The surface covered by this binder was mostly helical, with a hydrophobic patch of phenylalanine, leucine and tyrosine side chains and a scattering of charged and polar residues around it. It belongs to a protein from Eubacteriales, annotated as a predicted transcriptional regulator, and the sequence used here may be only one of its domains.

The target: MNFDSKIPIYLQLHNHFQKLILSGELAPGMPIPSFRKIASEAQVNTNTVQRAMISLVHEGLVGKETGKGYSVIKDQEKIMYRRQELVQYTTKQFLHAMKALGYDRQQIIEVVFQYSNDNSDYGFENRIPTKGKLAER

The starting design, a 68-residue minibinder with two helices: SEADREASRAFLEVNAAKDRFLSAVEEYERTGSPETRRAALEALRDYLRKLFKFIRAEIRREKERARQ

The two are predicted to dock like this:
């Protein structure tokens, strides 16, 4: 893995495995590779891998069983519930920020749609009519 | 794979850009100034650009997995 030097390595490992679990690439009940194998492949200290795994246990996506090491939890419904929680949380943060900038619901939908079609380099603030603080355009 | 590495880098970039965008909006809410509003709009542009870069990288990765 290539790590961003501006972000703690254990968080980057956490996010990597979280993504694999929530996407289903690491299936419910699947064993997590040994900390030594992960540390070797990522070229990091095993304590950093352990910290990332402990944070995944705290989040409820990874479990530890006596004598077996770490594995993805077996409860698919808990995995899907966690996925929905993260989607809802991220969506609420985005909508709050957009409303603070003066976008209404229709304008938010239009901004997101325009960026979804690969022409995201265009200046969207000059194309999306909004109320309030954007009237000076 | 290269697609996996690309998606991982894009994921980290989008999360960093999200945090910068949300912080810039908080500053605009506090100040109400044209300068902080412009900074928040620039951070929004950066976040959306990185978000769809990540989505495109994920689509490429999924297509490669489906062929394997």
């Amino acid at each position: 893995m290539n790590f961003d030097s501006k972000i703690p390595i254990y968080l980057q490992l956490h996010n990597h495995f979280q993504k694999l679990i929530l996407s289903g690439e690491l299936a419910p009940g699947m064993p997590i590779p040994s900390f030594r194998k992960i540390a070797s492949e990522a070229q990091v200290n095993t304590n950093t891998v352990q910290r990332a795994m402990i944070s995944l246990v705290h989040e409820g996506l990874v479990g530890k069983e006596t004598g077996k090491g770490y594995s993805v939890i077996k409860d698919q419904e808990k995995i899907m519930y966690r996925r929905q929680e993260l989607v809802q949380y991220t969506t609420k943060q985005f909508l709050h920020a957009m409303k603070a900038l003066g976008y209404d619901r229709q304008q938010i939908i239009e901004v997101v749609f325009q960026y979804s079609n690969d022409n995201s380099d265009y200046g969207f603030e000059n194309r999306i009519p909004t109320k309030g603080k954007l009237a000076e355009r | 794979s290269e697609a996996d590495r690309e998606a991982s880098r894009a994921f980290l970039e989008v999360n960093a850009a999200k945090d910068r965008f949300l912080s810039a909006v908080e500053e605009y809410e506090r100040t109400g100034s044209p300068e902080t509003r412009r900074a928040a709009l620039e951070a929004l542009r950066d976040y959306l650009r990185k978000l769809f870069k990540f989505i495109r990288a994920e689509i490429r990765r999924e297509k490669e997995r489906a062929r394997q």

All structures here were computed, and each change in binding is a model's prediction about the interface, with nothing measured. A script chose the edits and made each candidate from the incumbent, the best design at that point. Edits always refer to the binder.

At the start, F21, V25 and Y28 on the binder's first helix lay over the target's F94, A97 and L101. From the second helix, L44, Y47, L48 and F52 covered a stretch that included the target's F94, M98, V112 and Y115.

The first candidate was S8H/K18L, and taken as a pair, these edits appeared to favor predicted binding by a wide margin. Both sit on the first helix. The binder's S8 had only grazed the target's H16 and K19, whereas histidine lay against S23 and G24 and hydrogen-bonded to the S23 backbone. The binder's K18 had found no lasting partner, while leucine settled against the target's T90, plausibly a more comfortable place for a nonpolar side chain than for a charge.

The whole pose also shifted, bringing the binder's F11 onto the target's L22 and R83 and costing a hydrogen bond between the binder's E29 and the target's H96. The credit could not be divided between the edits, and both were carried into the new incumbent.

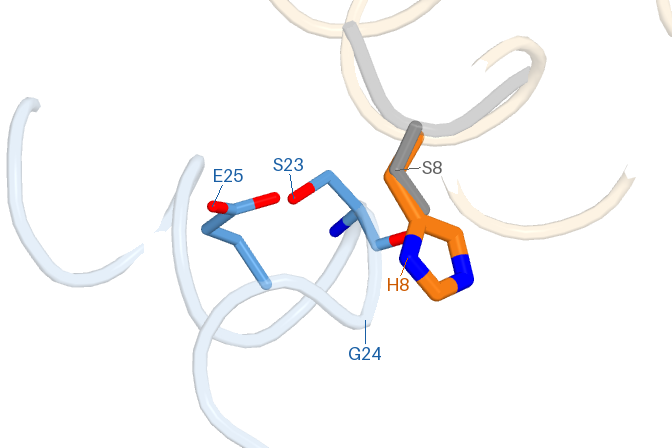
S8H near the target's S23, G24 and E25, with the old binder laid onto the new pose, the old side chain in gray, the new one in orange and target residues in blue. Dashes in these pictures mark polar contacts in a single prediction; the discussion ignores those that don't recur across predictions.

Next came L22H/L48W, and predicted binding went down sharply. In the incumbent, the binder's L22 rested on the target's Q93, and L48 on Y115. The model could not place the variant with any confidence, so there were no new contacts to read. A polar ring at 22 or a very bulky one at 48 might have disturbed the fit, but that remains a guess.

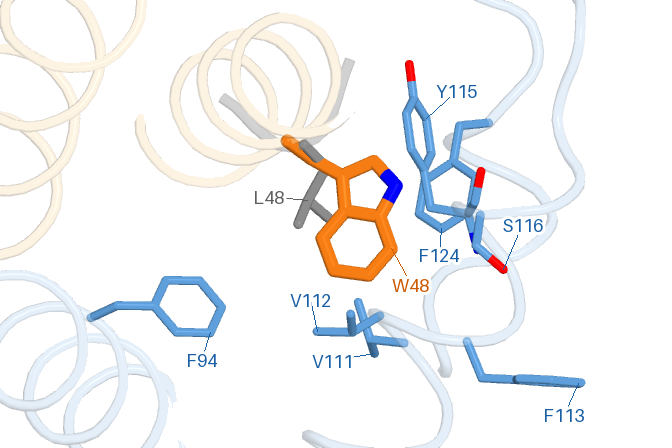
L48W among the target's F94, V112, Y115 and F124, with the variant laid onto the earlier design's pose.

The L48A/R49D variant underperformed the incumbent in predicted binding. These neighbors on the second helix had both leaned on the target's Y115. Alanine still reached that ring and also touched the target's F124, but aspartate kept only a faint contact. Shortening both side chains probably left less nonpolar surface against the tyrosine, though either edit could have been responsible.

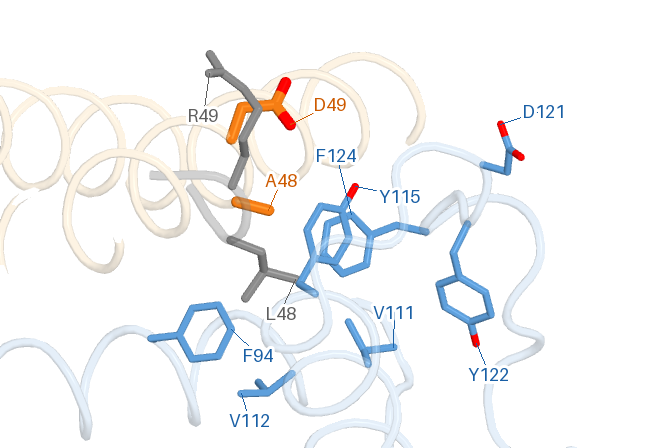
L48A/R49D near the target's F94, Y115, D121 and F124.

With H8L/R37V installed, the design was expected to be a far inferior binder. Leucine at 8 gave up the histidine's hold on the target's S23 and G24 and lay against L20. On the second helix, valine at 37 kept a contact with the target's L134 but lost the arginine's hydrogen bond to the L101 backbone. The binder's F11 also came away from the target's L22 and R83. Each edit removed a side chain able to hydrogen-bond to exposed backbone, a job that neither replacement can do.

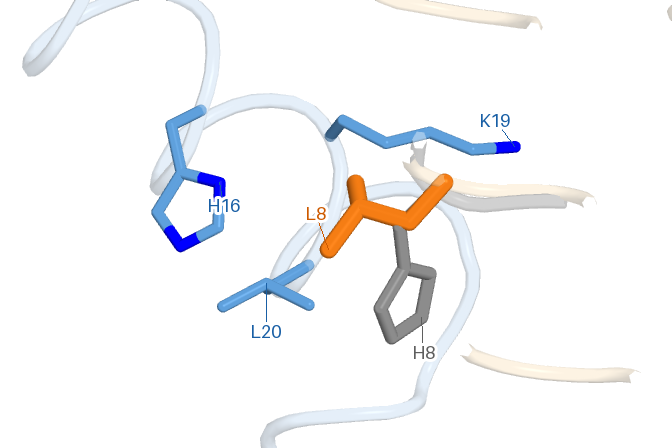
H8L near the target's H16, K19 and L20, with the old binder laid onto the new pose.

Taken together, R45Y/E58Q appeared to disfavor predicted binding strongly. The binder's R45 had lain against the target's F124, and tyrosine went to Y115 instead. Farther along the second helix, E58 had formed a salt bridge with the target's R83, which the neutral glutamine merely brushed. In the middle of the interface, the binder's L48 gained the target's F94 while F21 lost M98. The missing charge pair was a reasonable suspect, but this candidate did not isolate it.

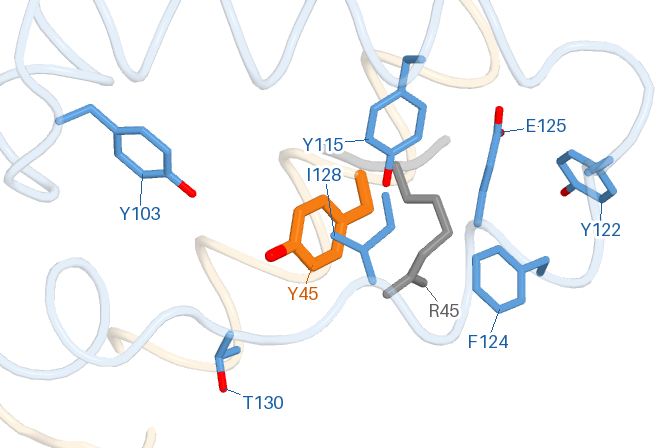
R45Y near the target's Y115, Y122, F124 and I128.

For H8A/L18F, modelled binding went down. Alanine at 8 lost the backbone hydrogen bond and hardly reached the target's E25. Phenylalanine at 18 touched more than leucine had, spreading from the target's T90 to Q93 and F94, yet the binder's F11 slipped off the target's L22 and R83, and its L12 off L20. Wider contact at one position evidently did not make up for a looser fit nearby.

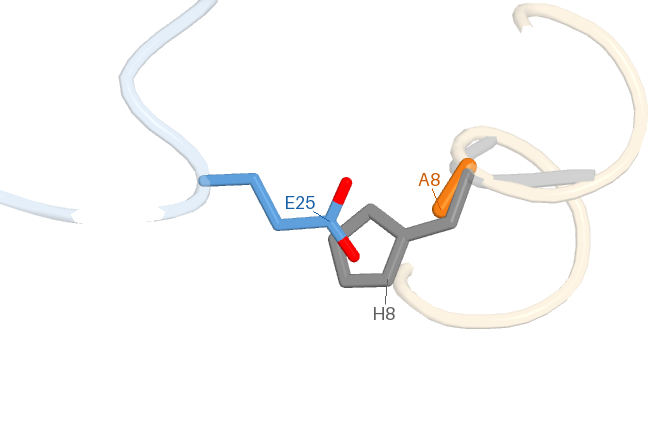
H8A and the target's E25, with the old binder laid onto the new pose.

The L12W/Y47D variant fell far short of the incumbent in predicted binding. The binder's L12 had nestled among the target's K19, L20 and S23. Tryptophan lay against M1 and H16 instead, and the binder's H8 left the target's S23 and G24. At 47, a tyrosine resting on the target's F94 became an aspartate that scarcely met it. A carboxylate is a poor substitute for a ring beside a hydrophobic patch, so both edits offered plausible reasons for the loss.

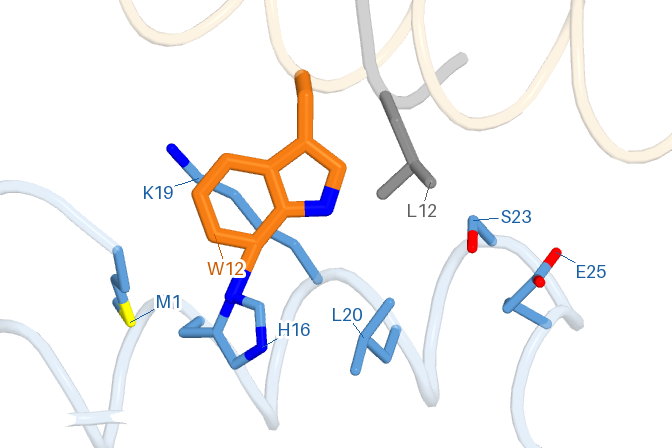
L12W near the target's M1, H16, K19, L20 and S23.

With R49K installed, the design was predicted to be a roughly equivalent binder, and the incumbent stayed. Lysine kept the positive charge but made only glancing contact with the target's Y115, and the binder's R45 lost touch with the target's F124. Neither contact seemed essential. This also suggested that the earlier L48A/R49D loss involved more than position 49 drawing away from Y115.

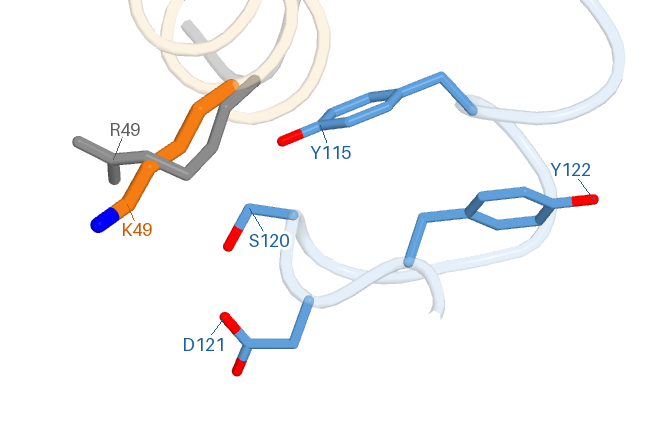
R49K near the target's Y115, S120, D121 and Y122.

As a pair, L12S/L48V appeared to weigh heavily against predicted binding. Serine at 12 lost the leucine's snug contact with the target's K19, L20 and S23, and only skimmed S23 and E25. Valine at 48 still met the target's Y115. The visible damage was therefore at 12, although valine is shorter than leucine and less at home in a helix, so it may have contributed too.

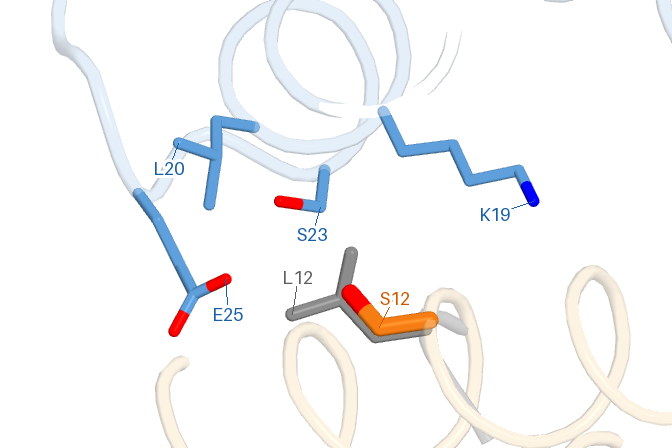
L12S near the target's K19, L20, S23 and E25.

On F11I/Y28F, computed binding went down. The binder's F11 had touched the target's L22, S23 and R83, but isoleucine held on to nothing consistently, and the binder's H8 and L12 lost contacts as well. Phenylalanine at 28 lay on the target's L101 just as tyrosine had. The contacts pointed toward position 11, where a shorter, branched side chain may have been unable to span the gap.

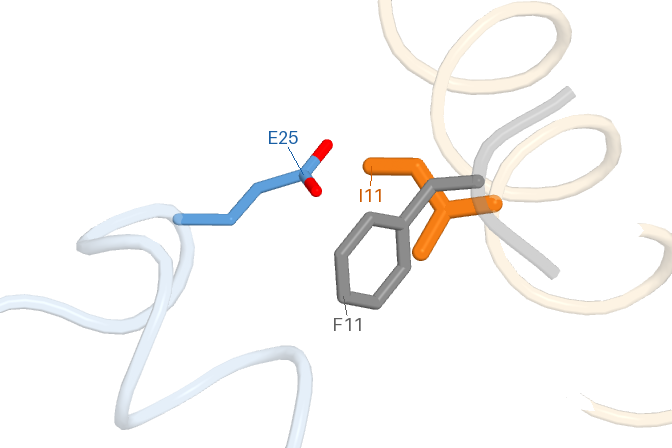
F11I and the target's E25, with the old binder laid onto the new pose.

The L18Y/R45N variant's predicted binding trailed the incumbent's by a long way. The edits replaced the binder's leucine against the target's T90 with a larger ring bearing a hydroxyl, and its arginine against F124 with a short amide. No reliable pose emerged, so contacts could not explain the result or assign it to either edit.

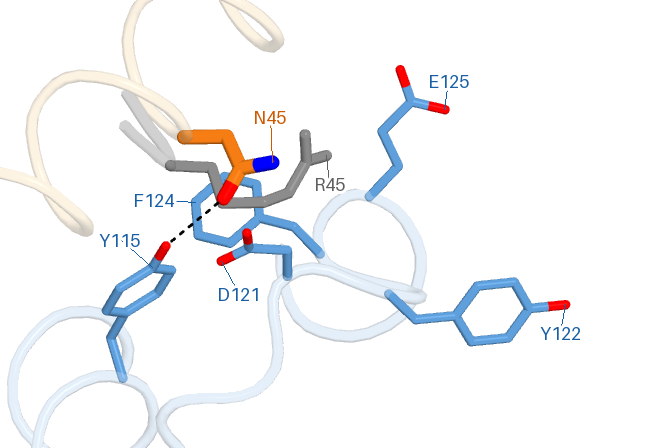
R45N near the target's Y115, D121, Y122 and F124.

With only L22F installed, the design was expected to be an inferior binder. Leucine had touched the target's Q93, and phenylalanine extended to F94 and A97 as well, so the contacts alone did not account for the drop. The binder's F21 already occupied that part of the target, and another ring may have crowded it. Such a preference for leucine's shape would also fit the earlier histidine at 22.

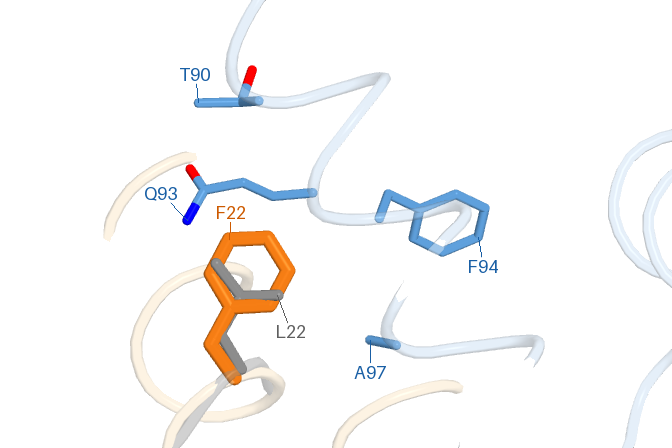
L22F beside the target's T90, Q93, F94 and A97.

Taken on its own, F54W appeared to favor predicted binding. On the second helix, the binder's F54 had just grazed the target's R83, and tryptophan grazed both R83 and V87. The larger ring may have covered the edge of the interface a little better, but such light contacts explained little. F54W was carried forward in the new incumbent.

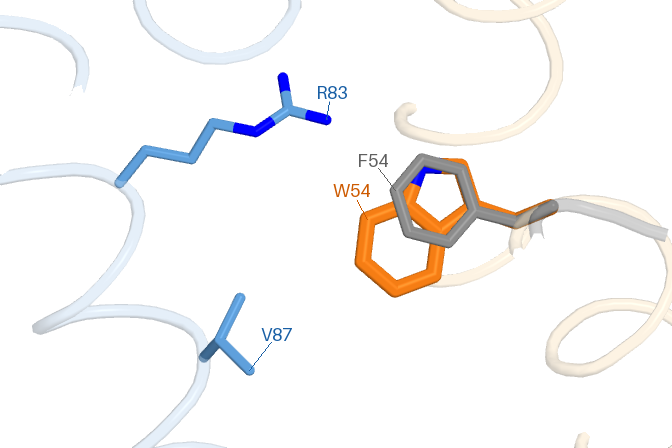
F54W near the target's R83 and V87.

For N15L/E26R, predicted binding went up. The binder's N15 had touched the target's K19, and leucine kept that contact while adding L86, giving a nonpolar target residue a nonpolar partner. Position 26 had no persistent contact as either glutamate or arginine. Around the new leucine, the binder's F11 traded the target's L22 for V87, its L18 reached F94, and its D19 formed a salt bridge with the target's K19.

The contacts made N15L the likelier contributor, although the charge reversal at 26 could have acted indirectly. Both edits were kept, and this candidate became the incumbent.

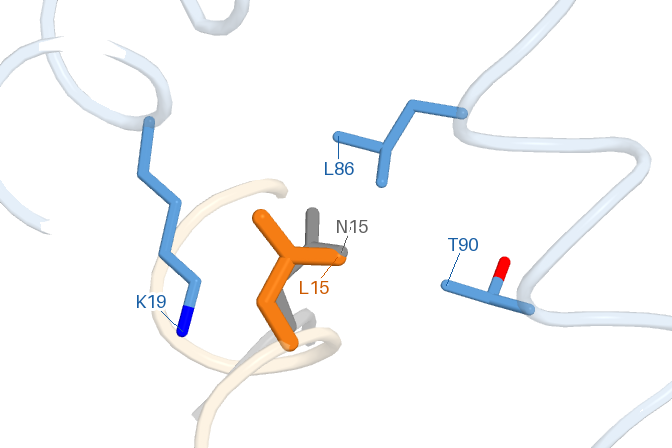
N15L among the target's K19, L86 and T90.

The F11L variant underperformed that incumbent in modelled binding. By then the binder's F11 spanned the target's S23, R83, L86 and V87, of which leucine retained only S23. This single edit agreed with the earlier isoleucine result. Hydrophobicity alone seemed insufficient here, and the ring's reach and flat face were probably what let it bridge separate target helices.

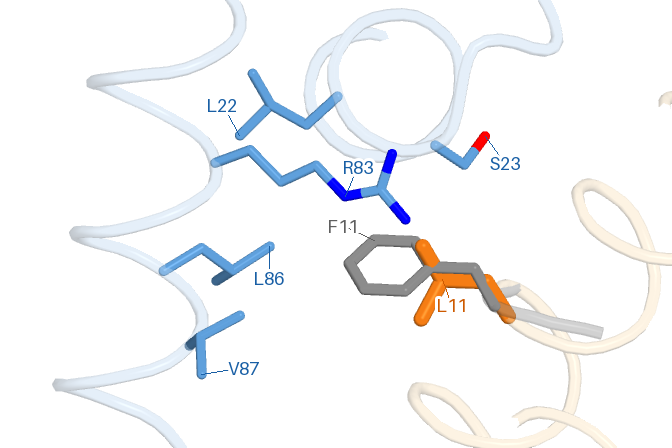
F11L near the target's L22, S23, R83, L86 and V87.

With E58V installed, the design was predicted to bind less well. The binder's glutamate had been paired with the target's R83, and valine made no lasting contact at all. With no other edit involved, this supported the idea that the salt bridge mattered, as the earlier glutamine at 58 had suggested.

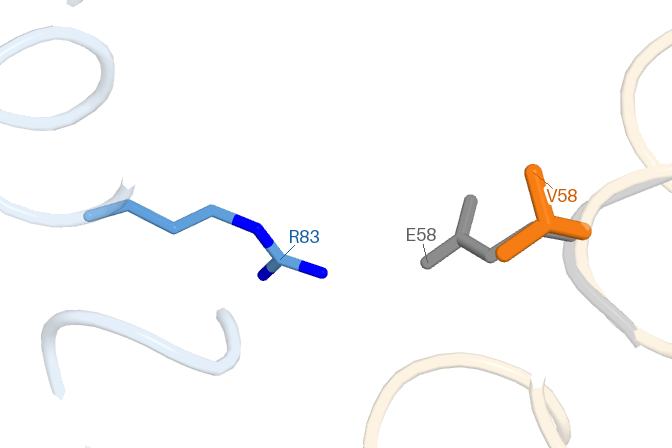
E58V and the target's R83.

Tried on the current incumbent, H8A/L18F appeared to disfavor predicted binding, as it had before. Here the binder's H8 had been hydrogen-bonding to the backbone of the target's G24. Alanine still touched S23 and E25 but lost G24 and the bond. Phenylalanine at 18 added the target's Q93, while the binder's F11 lost V87 and its F21 lost M98. The same pair had now fallen short in two backgrounds, still without separating its edits.

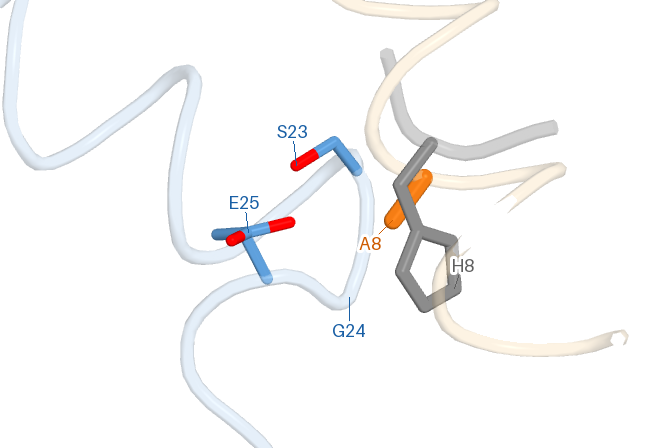
H8A near the target's S23, G24 and E25.

For D4E/R9Q, predicted binding stayed about where it was. Neither acid at position 4 engaged the target consistently. The binder's R9 had lightly touched the target's E25, and glutamine made a hydrogen bond to it, while the binder's R45 picked up the target's Y115. An exposed hydrogen bond competes with water, which may be why it bought so little. The incumbent stayed.

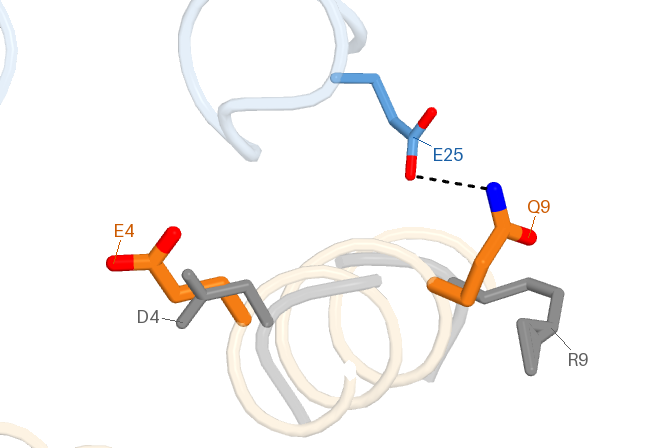
D4E/R9Q, shown with the target's E25.

The best design overall thus carried S8H, N15L, K18L, E26R and F54W. Its predicted binding was far better than the starting design's, and its interface was modelled with confidence.

The final design: SEADREAHRAFLEVLAALDRFLSAVREYERTGSPETRRAALEALRDYLRKLFKWIRAEIRREKERARQ

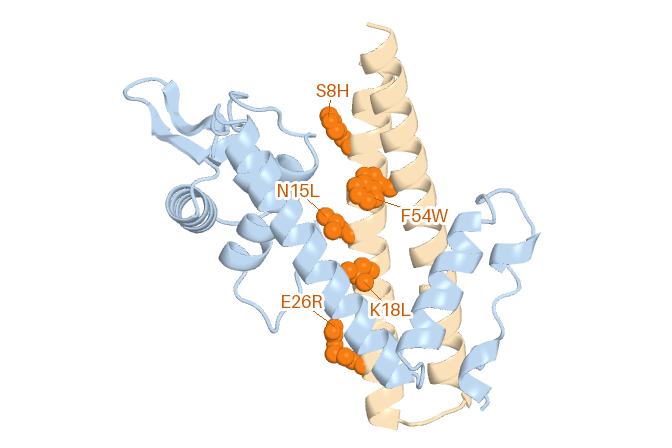
The whole final complex, with the target in pale blue, the binder in pale orange and the side chains that differ from the start as orange spheres.

For this target, the predictions favored a hydrophobic center, with the binder's F21, V25, Y28, L44, Y47, L48 and F52 covering the target's F94, A97, M98, L101, V112 and Y115. Much of that center was never varied, so its role is inferred from the structures. Along the first helix, they favored a histidine at 8 able to hydrogen-bond to the backbone around the target's S23 and G24, a phenylalanine at 11 reaching R83, L86 and V87, and leucines at 12, 15, 18 and 22. On the second helix, they favored tryptophan at 54 and a glutamate at 58 facing the target's R83. The binder's R37, bonded to the target's L101 backbone, also looked worth keeping.

The clearest things to avoid, each predicted from a single edit, were trading the ring at 11 for leucine, enlarging 22 to phenylalanine and replacing the acid at 58 with valine. Paired edits also cautioned against rings at 18, much larger or smaller residues at 12 and 48, an acid at 47, and giving up H8 or R45. Conservative changes at 4, 9 and 49 made little difference. Across the interface, the predictions favored side chains that fitted without displacing their neighbors, and touching more of the target was no guarantee of a better design.